The binder covered a mostly helical surface on an XkdX family protein from Bacillales, a patch mixing aromatic, aliphatic and polar side chains. Every structure and every verdict on binding here came from computation, and none from experiment.

Target sequence: MESDYPVFNASQMLRFVHQDAYLKWIYADLLKKGHDSETALEVLFNGNVLEDSAMTDEYELYAKKGDKH

Starting nanobody (VHH): QVQLQESGGGLVQAGGSLRLSCAASGSLGRSWATGWYRQAPGKQRELVAVILGGFTPYADSVKGRFTISRDNAKNTVYLQMDSLRPEDTAVYYCNAGRALREELQYWGQGTQVTVSS

Residues were numbered sequentially along each chain, not by an antibody convention. Each trial applied one or two swaps to the best design so far, called the parent. The starting design could not be placed reliably on the target.

Trial 1 made L100F in CDR3, the binder's third variable loop, and predicted binding persisted about unchanged. Neither the leucine nor the phenylalanine version settled into a dependable pose, leaving no contacts to compare. The starting design remained the parent.

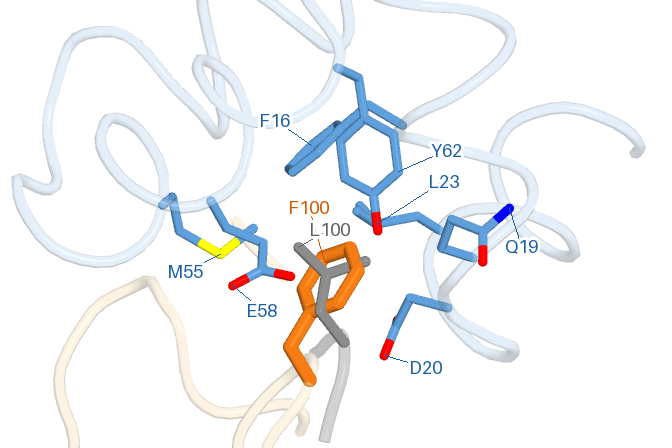
L100F is shown with the old side chain gray, the new one orange, and target residues including Phe16, Asp20 and Met55 blue. Each close-up shows one of several predicted models, with close polar atoms joined by dashes; a bond that most other predictions lack is treated as absent in the text.

Trial 2 paired P57F in CDR2 with L100E, and the binder's modelled hold loosened. The pose was still uncertain, so contacts could not explain the decline, and both swaps were dropped.

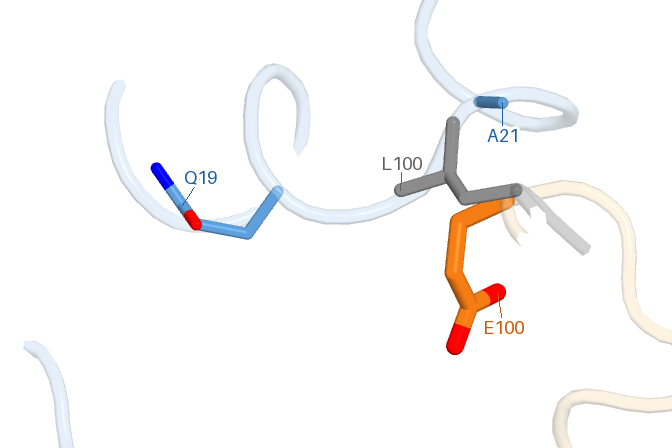
L100E is shown near target Gln19 and Ala21, with the old binder overlaid on the new pose.

In trial 3, introducing R30N in CDR1 and A99V in CDR3 greatly raised predicted affinity. A defined pose emerged, with Asn30 resting against target Asp52 and making a backbone hydrogen bond to it. Val99 lay against target Asp20, Leu23 and Met55, where its branched side chain plausibly filled hydrophobic space that alanine could not. Neither swap was tested alone, and both passed into the new parent.

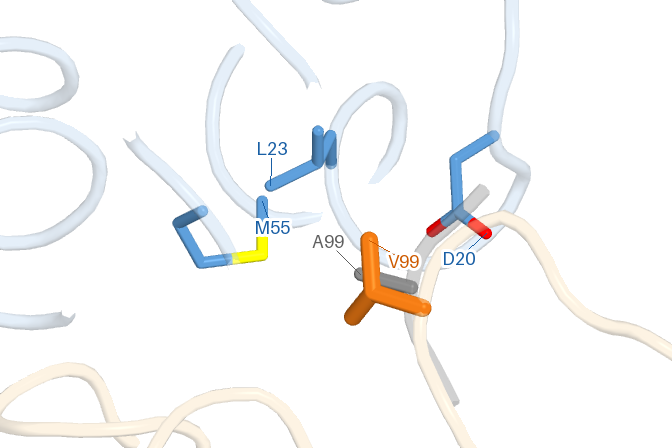
A99V is shown with target Asp20, Leu23 and Met55.

For trial 4's variant, L52T with L100Y, computed binding deteriorated sharply. In the parent, CDR2's Leu52 touched target Ile26, while Leu100 nestled among target Phe16, Gln19, Asp20 and Glu58 and made a backbone hydrogen bond to Asp20. The variant lost its defined pose. Threonine may have been too short and polar, tyrosine too bulky, or both.

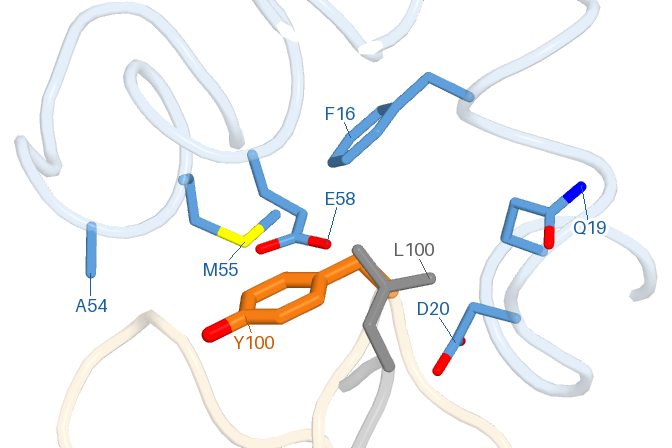
L100Y is shown with target Phe16, Gln19, Asp20 and Glu58.

With F55R and R98K present in trial 5, the predicted hold loosened greatly. Phe55 in CDR2 had covered target Ile26, Val43, Leu44 and Gly47, and Arg98 in CDR3 had formed a salt bridge with target Glu58. No reliable pose survived. Putting a charge on that greasy patch seemed a likely cost, though the lysine could also have contributed.

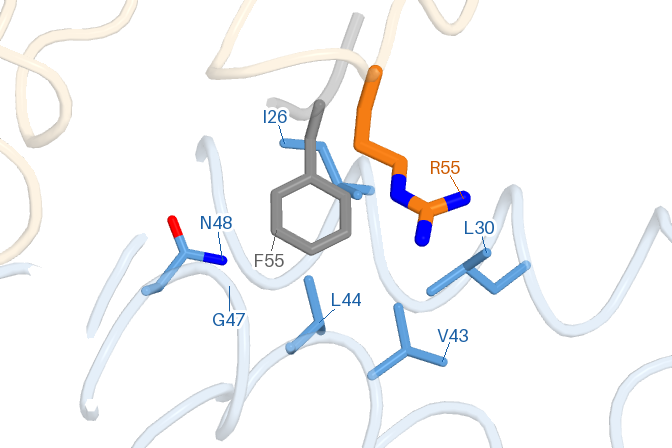
F55R is shown with target Ile26, Val43, Leu44 and Gly47.

Trial 6 introduced G97Q into CDR3 and raised predicted affinity. Glycine had made no lasting contact, whereas glutamine reached target Tyr22 and leaned against it. Covering more of that aromatic side chain probably accounted for the gain, and Gln97 was carried forward.

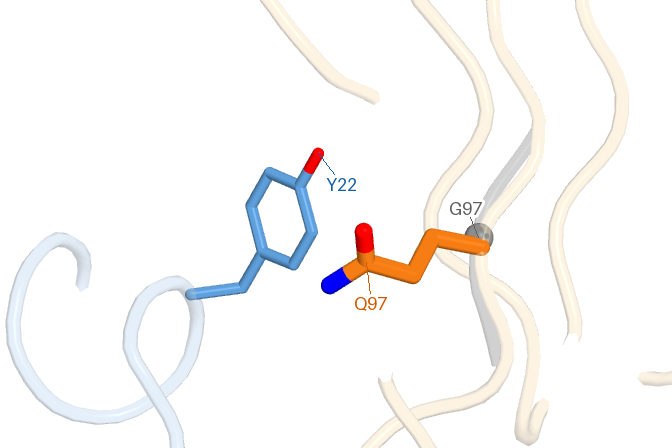
G97Q is shown with target Tyr22.

For the S31L variant of trial 7, modelled binding deteriorated badly. Ser31 in CDR1 had touched target Met55 and made a backbone hydrogen bond to Asp52. Leucine reached target Ala54, Met55 and Glu58 but gave up that bond. Among other shifts, binder Asn95 lost its hydrogen bond to target Tyr22, and binder Pro57 left target Asp29. The larger side chain apparently nudged the binder out of position.

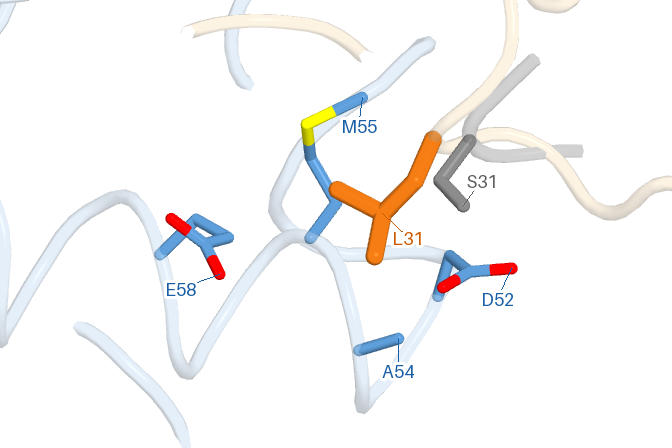
S31L is shown with target Asp52, Ala54, Met55 and Glu58.

Once N30K and P57S were in place in trial 8, the expected hold loosened. Lys30 traded asparagine's contacts with target Asp52 for a salt bridge to Glu51. Ser57 kept proline's contacts with target Trp25, Ile26 and Asp29 and added a hydrogen bond to Asp29. However, binder Ser31 lost its backbone bond to Asp52, and binder Arg101 its salt bridge to target Glu58. These losses seemed to outweigh the new bonds and some extra packing elsewhere.

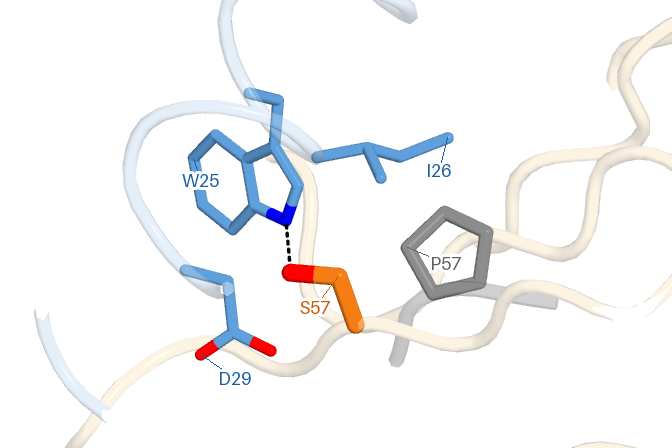
P57S is shown with target Trp25, Ile26 and Asp29.

Introducing N30H alone in trial 9 lowered predicted affinity steeply. Histidine touched target Glu51 and Asp52 without asparagine's backbone hydrogen bond, and binder Pro57 again parted from target Asp29. The compact asparagine probably let CDR1 sit better against this acidic stretch.

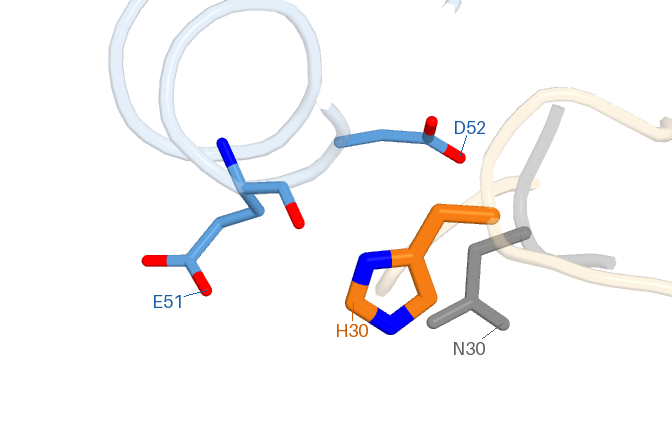
N30H is shown with target Glu51 and Asp52.

Trial 10 combined L100A and R101H, and computed binding fell far below the parent's. Alanine kept the backbone bond to target Asp20 but lost leucine's packing around Phe16 and Gln19. Histidine, mostly uncharged at neutral pH, replaced the salt bridge to target Glu58 with a hydrogen bond and packing. Either loss could have mattered, and new contacts elsewhere with target Asp20, Tyr22 and Trp25 did not compensate.

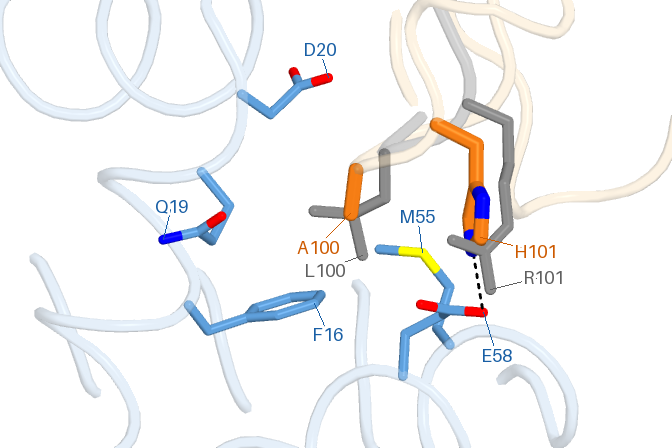
L100A and R101H are shown with target Phe16, Gln19, Asp20 and Glu58.

With T34V and R101K in trial 11, the modelled hold slackened. Position 34 in CDR1 made no steady contact in either form, and Lys101 preserved the salt bridge to target Glu58. The binder even gained contacts elsewhere, so the interface offered no clear explanation.

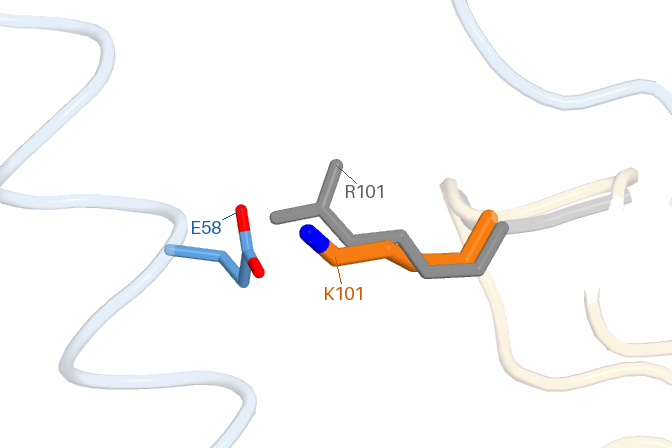
R101K is shown with target Glu58.

Trial 12 introduced R101K with L104I and lowered predicted affinity. The salt bridge again persisted, and position 104 in CDR3 had no lasting contact before or after. The swap shared with trial 11 suggested that arginine's broad guanidinium group suited target Glu58 better than lysine's amine, although R101K was never tested alone.

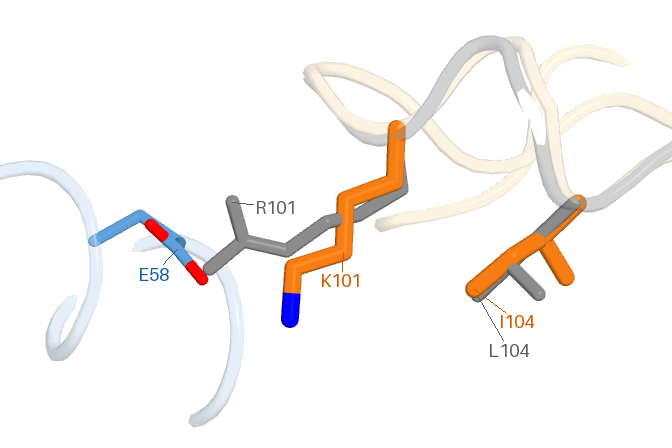
R101K and L104I are shown with target Glu58.

For the R98K and R101G variant in trial 13, predicted binding deteriorated severely. Both arginines had formed salt bridges with target Glu58, and neither replacement engaged the target steadily. Binder Pro57 also slipped from target Asp29. Keeping a positive charge at position 98 was not enough to keep its bridge in this variant.

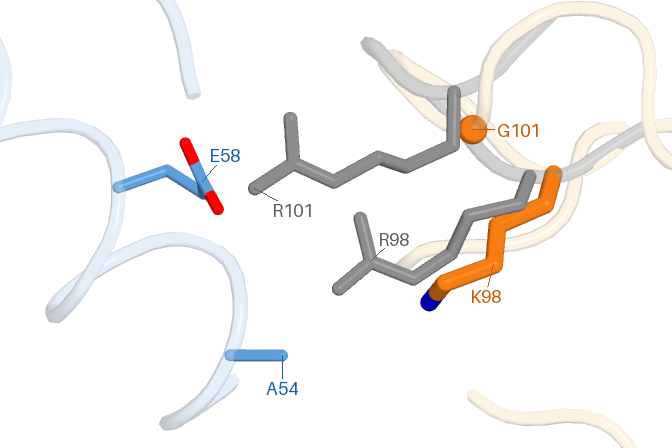
R98K and R101G are shown with target Ala54 and Glu58.

With G54R and L100M present in trial 14, the computed hold tightened. Arg54 in CDR2 only grazed target Gly47, where the binder's glycine had made no steady contact. Met100 kept the contacts with target Phe16, Gln19 and Glu58 and the backbone bond to Asp20, though it no longer packed against Asp20. Flexible methionine may have fitted more comfortably, but the contacts did not reveal which swap helped. Both entered the parent.

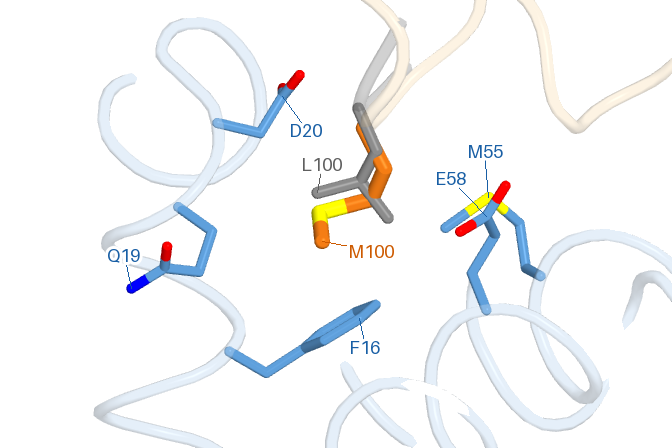
L100M is shown with target Phe16, Gln19, Asp20 and Glu58.

Introducing A59G in trial 15 kept predicted affinity about level. This CDR2 position merely brushed target Trp25 with either residue, so the methyl group seemed to matter little. The parent kept its alanine.

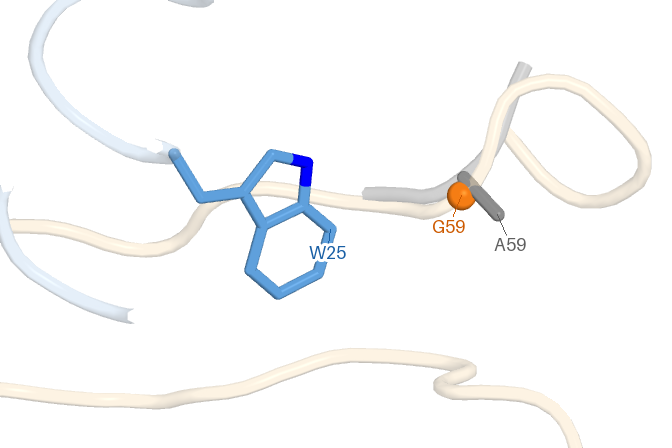
A59G is shown with target Trp25.

For trial 16's pair, V50I and V99E, modelled binding deteriorated drastically. Val50 in CDR2 had rested on target Tyr22 and Trp25, and Val99 on Asp20, Leu23 and Met55. The variant could no longer be placed with confidence. Glutamate probably clashed in charge with Asp20 and suited the hydrophobic neighbours poorly, although crowding by isoleucine was also possible.

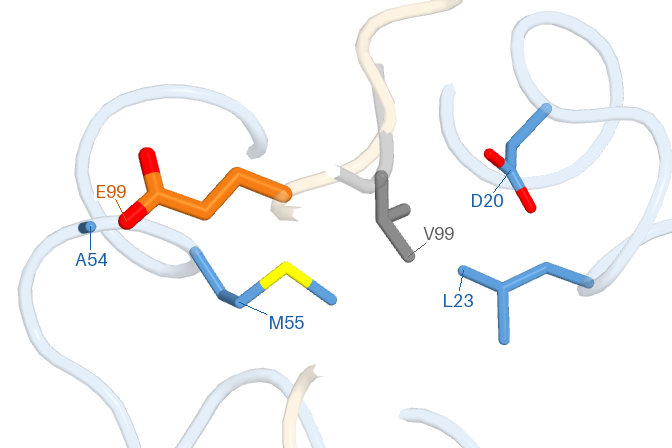
V99E is shown with target Asp20, Leu23, Ala54 and Met55.

The best design overall came from trial 14 and carried R30N, G54R, G97Q, A99V and L100M. It was predicted to bind far better than the start, with moderate confidence in its interface.

Final sequence: QVQLQESGGGLVQAGGSLRLSCAASGSLGNSWATGWYRQAPGKQRELVAVILGRFTPYADSVKGRFTISRDNAKNTVYLQMDSLRPEDTAVYYCNAQRVMREELQYWGQGTQVTVSS

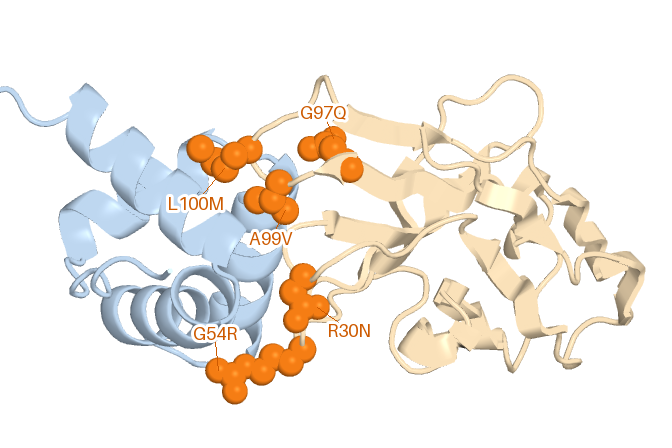
The whole final complex is shown with the target pale blue, the binder pale orange, and side chains that differ from the start as orange spheres.

Against this target, the predictions favored hydrophobic packing supported by well-placed polar contacts. In CDR3, that meant a compact valine at 99 against target Leu23 and Met55, methionine or leucine at 100 beside Phe16, and arginines at 98 and 101 facing Glu58. Glutamine at 97, the only gain isolated to one swap, helped cover target Tyr22, which also hydrogen-bonded to binder Tyr37 and Asn95.

In CDR2, the favored design kept nonpolar Val50, Leu52 and Pro57 along the target helix bearing Tyr22, Trp25 and Ile26, with aromatic Phe55 reaching Val43 and Leu44. In CDR1, the predictions preferred small polar residues, Asn30 and Ser31, beside target Asp52. Framework Asp60 and Lys63 formed salt bridges with target Lys32 and Asp29, respectively, but were never varied.

The predictions most directly disfavored extra bulk at binder positions 30 and 31. With less certainty, because those swaps came in pairs, they also argued against charge at 55 or 99, alanine or tyrosine at 100, and replacing either CDR3 arginine.